Biochemist: The target is an antibiotic biosynthesis monooxygenase from a Phycisphaerales bacterium, possibly just one domain of it.

Target sequence: MPAAFDFMAPSVSLHLRIRLAPGRRDDFFAFLREAIPFYESPGGIRIELLANSADDHRFIEVVHYATERAYELDQKRVSDDPTMKQFLARWRSFLAEPPIVETYRRHTT

Starting minibinder: NREEQVKKREEEFDKYREKLVKQGKEYSEDPLYEIKYYFNLGLWYLKQGNIPSAEKFFKKVIKLFEELLSQ

Predicted structure:
């Protein structure tokens, strides 16, 4: 079970909609197995990979942040940590086109 | 029109959060979360054998504790 349900209702979720370059799927999956432990290491961060049902090179990475503070700190890590920049550069190298990035927050109705 | 609705919602959430921070009572967020965040990151680097990076983040933890205690 997910720890304490903190990711059943995350405060912030990033959607990284991507298309992989031809022939790069297996390398991308191997990269993610290496990268996700680093991405999630601070705590309060969980990553899902959603596969498009019709196109096996299209995915959405969903990055869930348990709190607004986790999201704020992780945005700083993207700016301030050379290791994160290195992983993001490698991540971009697998893409056939620029990613579509959207940020979602819990909305009450 | 959708841009206006999204911006308006974001402004409303920002105002709400600012009000709660000023009142200091309604959030159950861990006041030590930033310290824990950087401590966990340092532990990850230590596990990888990257001592310089681990040290960098542990020093940040110490600095944050010092700032907290000086209040």
């Amino acid at each position: 079970m997910p720890a304490a349900f903190d990711f059943m209702a995350p405060s912030v979720s990033l959607h990284l909609r991507i298309r992989l370059a031809p022939g790069r799927r297996d390398d991308f999956f191997a990269f993610l197995r290496e990268a996700i432990p680093f991405y999630e290491s601070p705590g309060g961060i969980r990553i899902e990979l959603l596969a498009n049902s019709a196109d096996d090179h299209r995915f959405i990475e969903v990055v869930h942040y348990a709190t607004e503070r986790a999201y704020e700190l992780d945005q700083k890590r993207v700016s301030d940590d050379p290791t994160m920049k290195q992983f993001l550069a490698r991540w971009r190298s697998f893409l056939a086109e620029p990613p579509i990035v959207e940020t979602y927050r819990r909305h009450t109705t | 029109n959708r841009e206006e609705q999204v911006k308006k919602r974001e402004e409303e959430f920002d105002k709400y959060r600012e009000k709660l921070v000023k009142q200091g009572k309604e959030y159950s967020e861990d006041p030590l979360y930033e310290i824990k965040y950087y401590f966990n990151l340092g532990l990850w680097y230590l596990k990888q054998g990257n001592i310089p990076s681990a040290e960098k983040f542990f020093k940040k933890v110490i600095k944050l504790f010092e700032e907290l205690l000086s209040q």

Where is the site?

Structural biologist: It spans the target's Phe38, Ser41 and Pro42, a helix bearing Arg69, Leu73, Asp74 and Arg77, and the stretch from Asp80 to Thr83. The binder meets it mainly with helix 2. All structures and binding effects here are computed, not measured. Each candidate is compared with the template, the best design so far.

Biochemist: The first candidate mutates Tyr33 to Lys, Asn40 to His and Phe57 to Met. Tyr33 lies against target Arg69, Ala70 and Leu73, Asn40 hydrogen-bonds to Pro42's backbone, and Phe57, on helix 3, touches Asp81. Is affinity gained or lost?

Structural biologist: It is predicted to be lost. No reliable pose emerges, and the three mutations cannot be separated.

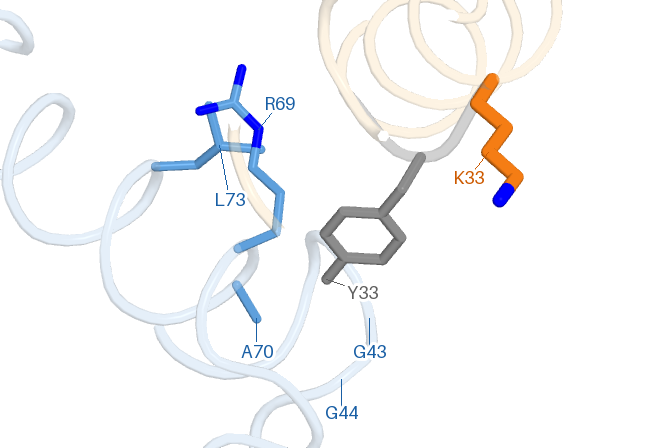
Tyr33 to Lys, overlaid on the earlier pose near target Arg69, Ala70 and Leu73, with the old side chain gray, the new orange and the target blue. In every panel, a dashed line is a polar contact in that particular model; the text follows the consensus of the predictions, so the two can differ.

Biochemist: What happens with Trp44 to Tyr, Tyr45 to Thr and Lys56 to Met? Trp44 rests on target Phe38 and Ser41, Tyr45 touches Phe38 and hydrogen-bonds to Asp81 and Thr83, and Lys56 grazes Asp80 and Pro82.

Structural biologist: Predicted binding deteriorates, and the placement is uncertain. Threonine may be too short to replace Tyr45, though it isn't tested alone.

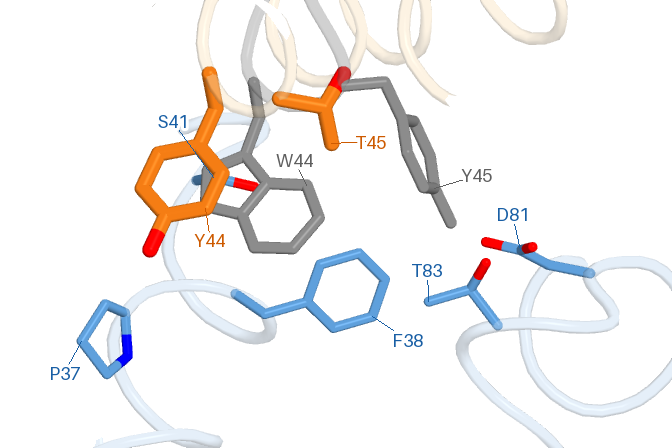
Trp44 to Tyr and Tyr45 to Thr, with target Phe38, Ser41, Asp81 and Thr83.

Biochemist: Glu29 has no lasting target contact, while Glu34 pairs with target Arg69 and touches Leu73. Do Glu29 to Ile and Glu34 to Ala hold the target more firmly?

Structural biologist: No, less firmly in the prediction, with no dependable pose. Alanine cannot form the salt bridge, which may contribute.

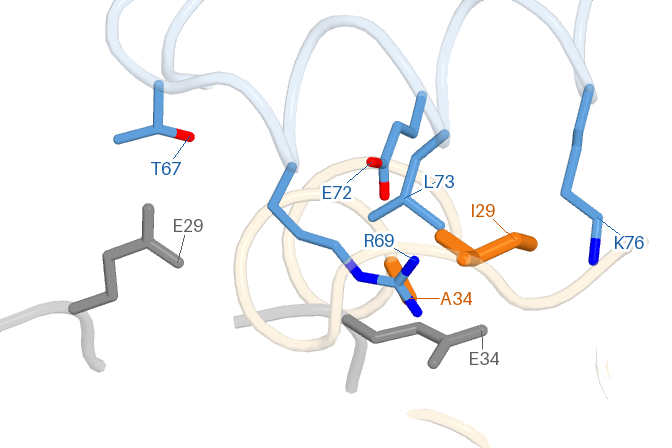
Glu34 to Ala and Glu29 to Ile, overlaid on the earlier pose near target Arg69 and Leu73.

Biochemist: Where does Arg17 to Met, on helix 1, with Glu29 to Asp land? Neither original residue steadily touches the target.

Structural biologist: Below the template in predicted binding, and without a trustworthy pose. The contacts don't explain it.

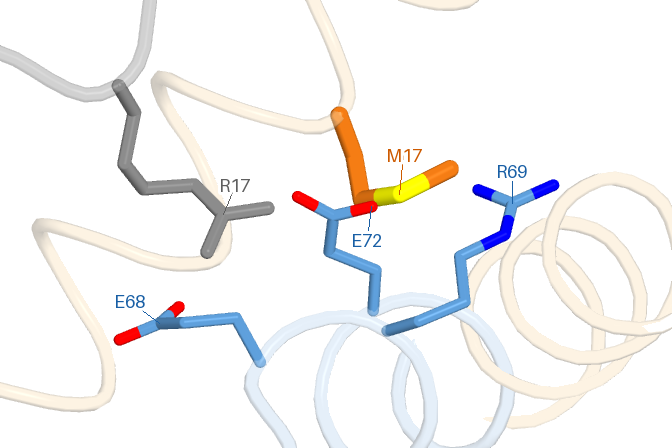
Arg17 to Met, overlaid on the earlier pose near target Glu68, Arg69 and Glu72.

Biochemist: Does Tyr45 to His alone gain or lose affinity? That tyrosine meets target Phe38, Asp81 and Thr83.

Structural biologist: The predicted gain is large, and this becomes the template. The pose shifts, with His45 hydrogen-bonding to Asp81 and resting on Thr83. The smaller ring may let the binder settle better while still reaching the carboxylate.

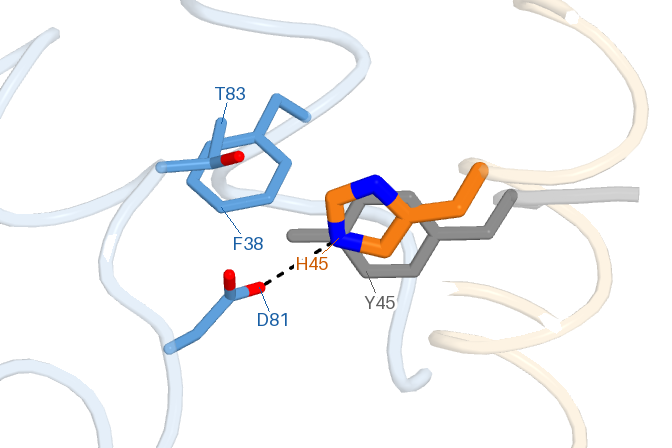
Tyr45 to His, with target Phe38, Asp81 and Thr83.

Biochemist: What happens with Tyr16 to His, Val21 to Phe and His45 to Asn? Tyr16 touches target Glu48 and His64, Val21 touches Met8, and His45 bonds to Asp81.

Structural biologist: Modelled binding deteriorates sharply. The binder moves, and Phe21 lies against target Phe5, Ile45 and their neighbours, but His16 and Asn45 make no stable contact. Binder Tyr33 and Tyr38 also lose hydrogen bonds. The new packing seemingly cannot compensate.

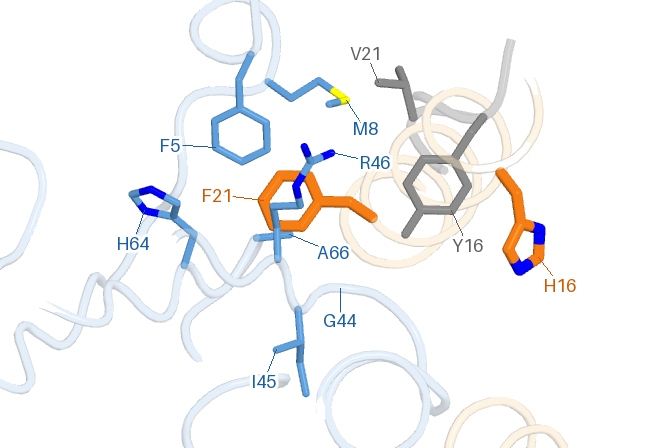
Val21 to Phe and Tyr16 to His, with the old binder overlaid on the new pose near target Phe5, Met8, Ile45 and His64.

Biochemist: Tyr37 sits against target Pro42 and Leu73 and hydrogen-bonds to Asp74. Does Tyr37 to Leu bind more firmly?

Structural biologist: No, far less firmly by prediction, with no convincing pose. Leucine stays hydrophobic but lacks the flat ring and hydroxyl that probably anchor this position.

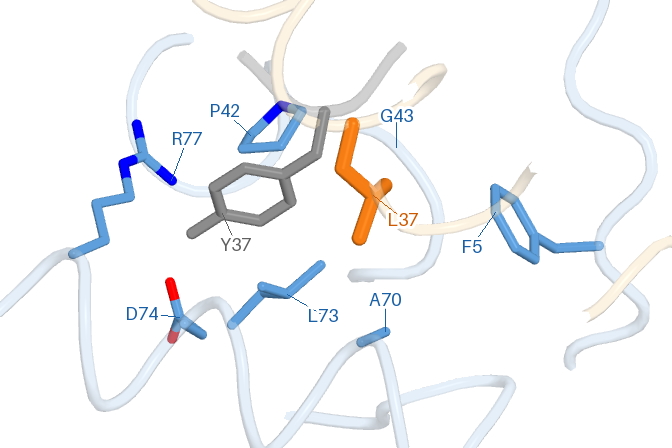
Tyr37 to Leu, with target Pro42, Leu73 and Asp74.

Biochemist: Where does Lys36 to Met with Trp44 to Tyr land? Lys36 brushes target Pro42, and Trp44 covers Phe38 and Ser41.

Structural biologist: Above the template in computed binding, so both carry forward. In a shifted pose, Met36 reaches target Pro2 and Tyr44 keeps both contacts, though binder Tyr33 loses its bond to Gly43's backbone. Either mutation could be responsible.

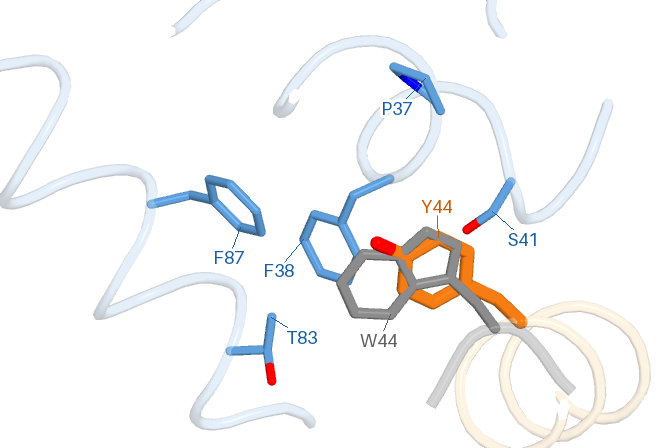
Trp44 to Tyr, with target Pro37, Phe38 and Ser41.

Biochemist: Gln5, Pro31 and Ser53 make no steady target contact. Do Gln5 to Leu, Pro31 to Asp and Ser53 to Thr gain or lose affinity?

Structural biologist: They gain predicted affinity, and all join the template. Only Thr53 even grazes the target, at Asp81. Elsewhere, binder Asp30 meets Arg69, His45 presses against Asp81, and Tyr33 regains its bond to Gly43. The benefit may be indirect.

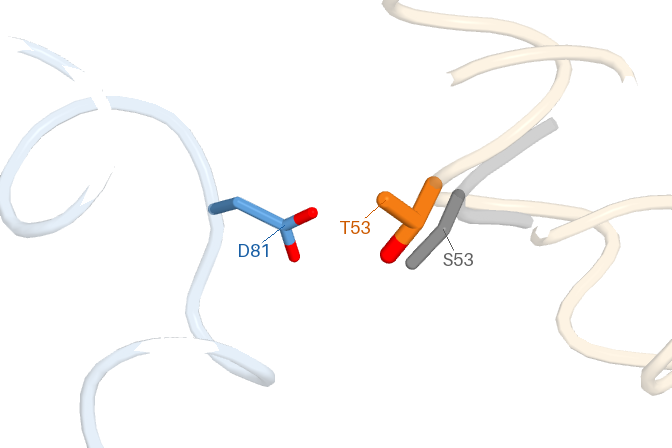
Ser53 to Thr, with target Asp81.

Biochemist: Besides that bond, Tyr33 now contacts target Phe5, Arg69, Ala70 and Leu73. What happens with Tyr33 to Asn?

Structural biologist: Binding probably deteriorates in the model. Asn33 only skims Phe5, Arg69 and Leu73, and the bond is gone. It seems too small to cover this patch.

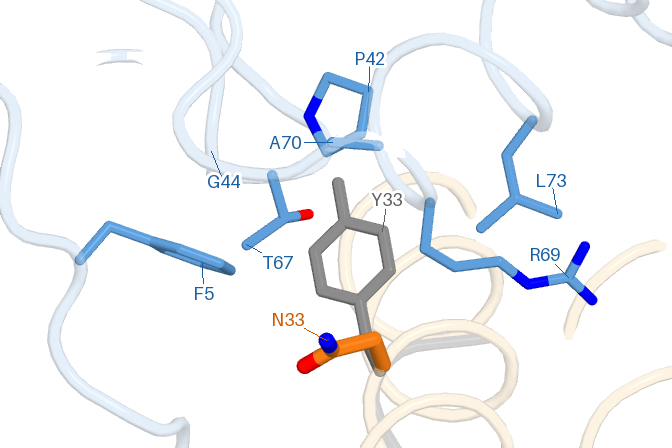
Tyr33 to Asn, with target Phe5, Arg69, Ala70 and Leu73.

Biochemist: Is the grip firmer with Glu34 to Ser, Leu41 to Trp and Tyr44 to Asp? Glu34 pairs with target Arg69, Leu41 lies on Pro42 and Arg77, and Tyr44 on Phe38 and Ser41.

Structural biologist: No, it is predicted to be much weaker, and no clear pose forms. A lost salt bridge, crowding or a charge beside Phe38 could each contribute.

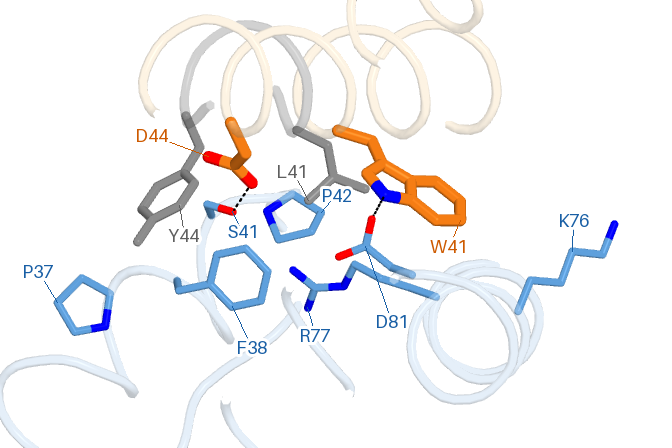
Leu41 to Trp and Tyr44 to Asp, with target Phe38, Ser41, Pro42 and Arg77.

Biochemist: Where does Tyr44 to Trp with His45 to Leu land? These residues face target Phe38 and Ser41, and Asp81 and Thr83, respectively.

Structural biologist: Below the template, as modelled. Trp44 adds contact with target Pro37, but Leu45 disengages, and binder Tyr38 and Lys56 lose hydrogen bonds to Asp80. Leucine's inability to bond to Asp81 is a plausible cause.

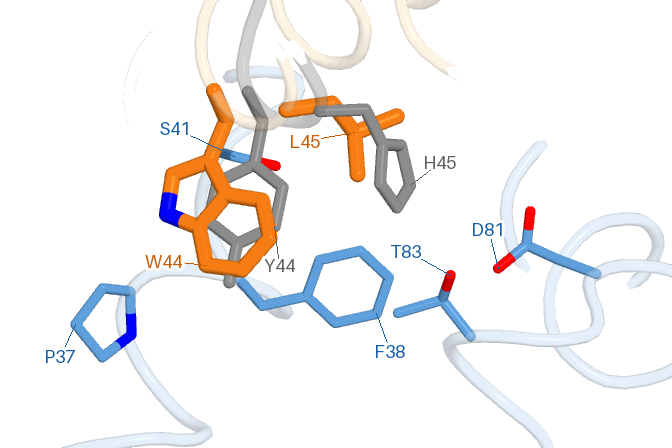
Tyr44 to Trp and His45 to Leu, with target Pro37, Phe38, Asp81 and Thr83.

Biochemist: Do Tyr33 to Asp, Tyr37 to Leu and Leu41 to Tyr gain or lose affinity? Together the originals cover target Pro42, Leu73 and their surroundings.

Structural biologist: The predicted loss is large, with no credible pose. Leu37 was already costly alone, so the other two are hard to judge.

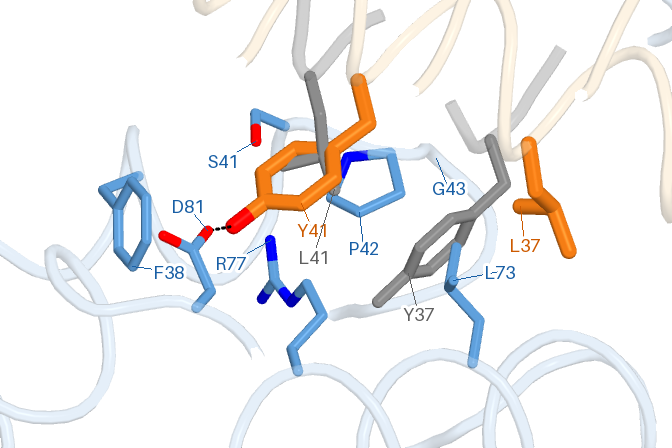
Tyr37 to Leu and Leu41 to Tyr, with target Pro42, Leu73 and Arg77.

Biochemist: What happens with Tyr33 to Met, replacing the ring that spans target Phe5, Arg69, Ala70 and Leu73?

Structural biologist: Binding is expected to deteriorate. Met33 touches only Thr67 and Arg69. Like asparagine, it loses the Gly43 bond, suggesting that tyrosine's shape and hydroxyl matter beyond hydrophobicity.

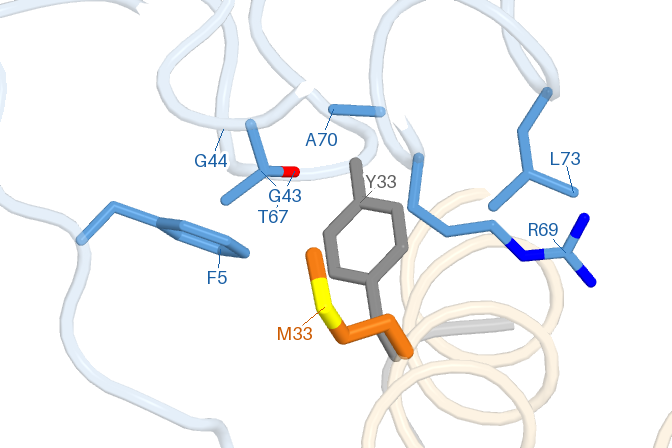
Tyr33 to Met, with target Gly43, Thr67, Arg69 and Leu73.

Biochemist: Does Tyr37 to Arg hold more firmly than the tyrosine, with its packing on target Pro42 and Leu73 and its bond to Asp74?

Structural biologist: No, less firmly in the model. Arg37 keeps that packing, bonds to Leu73's backbone and forms a salt bridge with Asp80, but sits near the positive Arg77. Repulsion may add to the cost of losing Asp74, which leucine cannot hydrogen-bond to either.

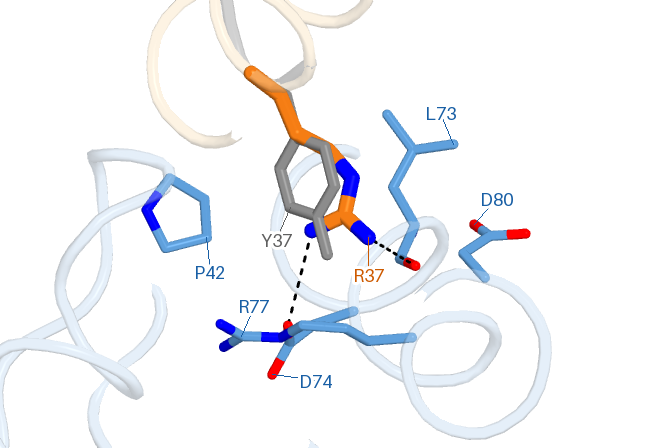
Tyr37 to Arg, with target Pro42, Leu73, Asp74, Arg77 and Asp80.

Biochemist: Where does Asn40 to Leu with Tyr44 to Ile land? Asn40 bonds to the backbone of target Pro42, and Tyr44 rests on Phe38 and Ser41.

Structural biologist: Far below the template in predicted binding. Both replacements still touch those residues, but the Pro42 bond disappears, as does binder Tyr33's bond to Gly43. Packing alone appears insufficient along this loop.

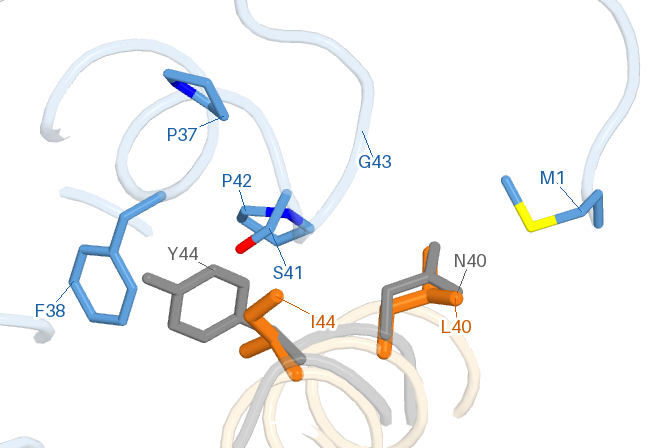
Asn40 to Leu and Tyr44 to Ile, with target Phe38, Ser41 and Pro42.

Biochemist: Do Glu34 to Asn, Asn40 to Gln and His45 to Glu gain or lose affinity? Their current partners include target Arg69, Pro42 and Asp81, respectively.

Structural biologist: They lose a great deal of predicted affinity. Asn34 keeps only a hydrogen bond to Arg69, Gln40 touches Pro42 without bonding, and Glu45 just brushes Phe38 and Thr83, perhaps repelled by Asp81. The blame may be shared.

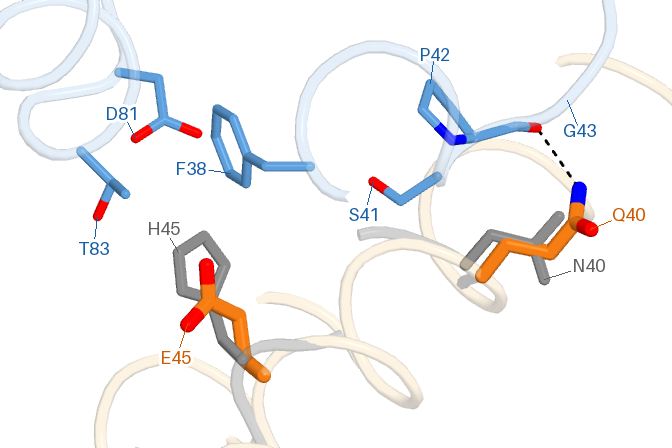
Asn40 to Gln and His45 to Glu, with target Phe38, Pro42, Asp81 and Thr83.

Biochemist: What happens with Glu34 to Asp and Asn50 to Asp? Glu34 meets target Arg69 and Leu73, while Asn50, in a loop, grazes Thr83.

Structural biologist: Predicted binding stays about level, and the template stands. Asp34 retains the salt bridge and packing, Asp50 makes no steady contact, and binder Tyr38 loses its bond to Asp80. Charge seems more important than length at position 34.

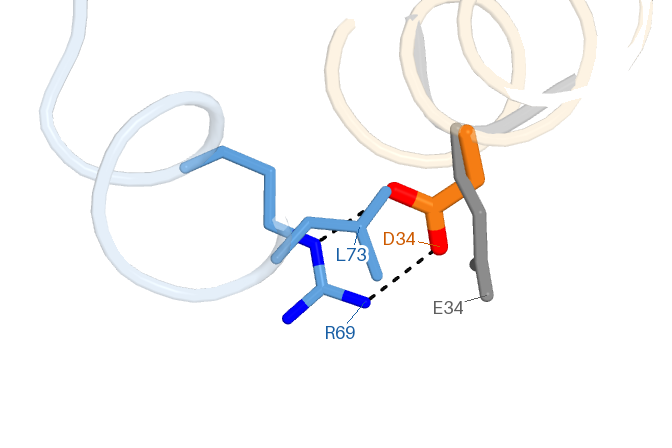
Glu34 to Asp, with target Arg69 and Leu73.

Biochemist: Do Glu34 to Val, Tyr37 to Arg and Leu41 to Val bind more firmly? The originals engage target Arg69, Leu73, Asp74, Pro42 and Arg77.

Structural biologist: No, far less firmly by prediction, and the pose is unresolved. Arg37 was unfavorable alone, and the valines probably give up further contacts.

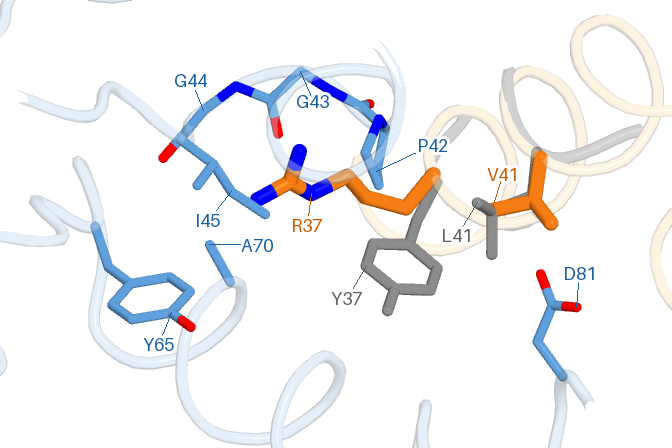
Tyr37 to Arg and Leu41 to Val, overlaid on the earlier pose near target Pro42, Gly43 and Ala70.

Biochemist: Which design is best overall?

Structural biologist: The one carrying Gln5 to Leu, Pro31 to Asp, Lys36 to Met, Trp44 to Tyr, Tyr45 to His and Ser53 to Thr. Its interface is confidently modelled, and its predicted binding far exceeds the start's.

Final sequence: NREELVKKREEEFDKYREKLVKQGKEYSEDDLYEIMYYFNLGLYHLKQGNIPTAEKFFKKVIKLFEELLSQ

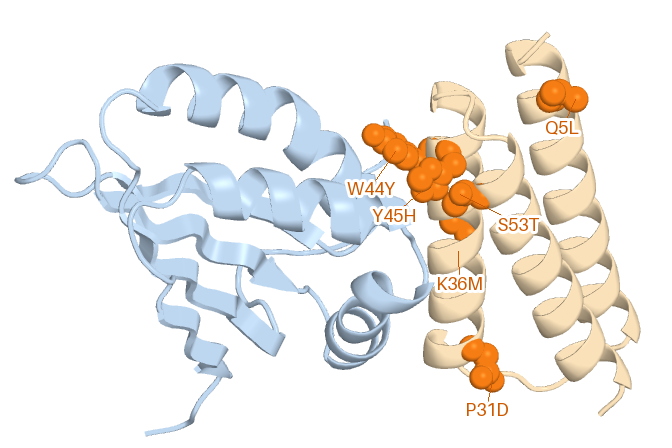
The final complex, with the target pale blue, the binder pale orange and side chains that differ from the start as orange spheres.

Biochemist: What does this target want from a binder?

Structural biologist: The predictions favor a helix with tyrosines at 33 and 37, packing around target Leu73 and hydrogen-bonding to Gly43 and Asp74, and histidine at 45 facing Asp81. Single mutations support those three choices.

With less direct evidence, they favor an acid at binder position 34 for target Arg69, asparagine at 40 for Pro42's backbone, leucine at 41 against Pro42 and Arg77, and an aromatic at 44 over Phe38. Binder Tyr38, Lys56 and Phe57 add contacts around target Asp80.

They disfavor trading hydrogen-bonding side chains for purely hydrophobic ones, removing either central tyrosine ring, and placing like charges beside target Arg77 or Asp81.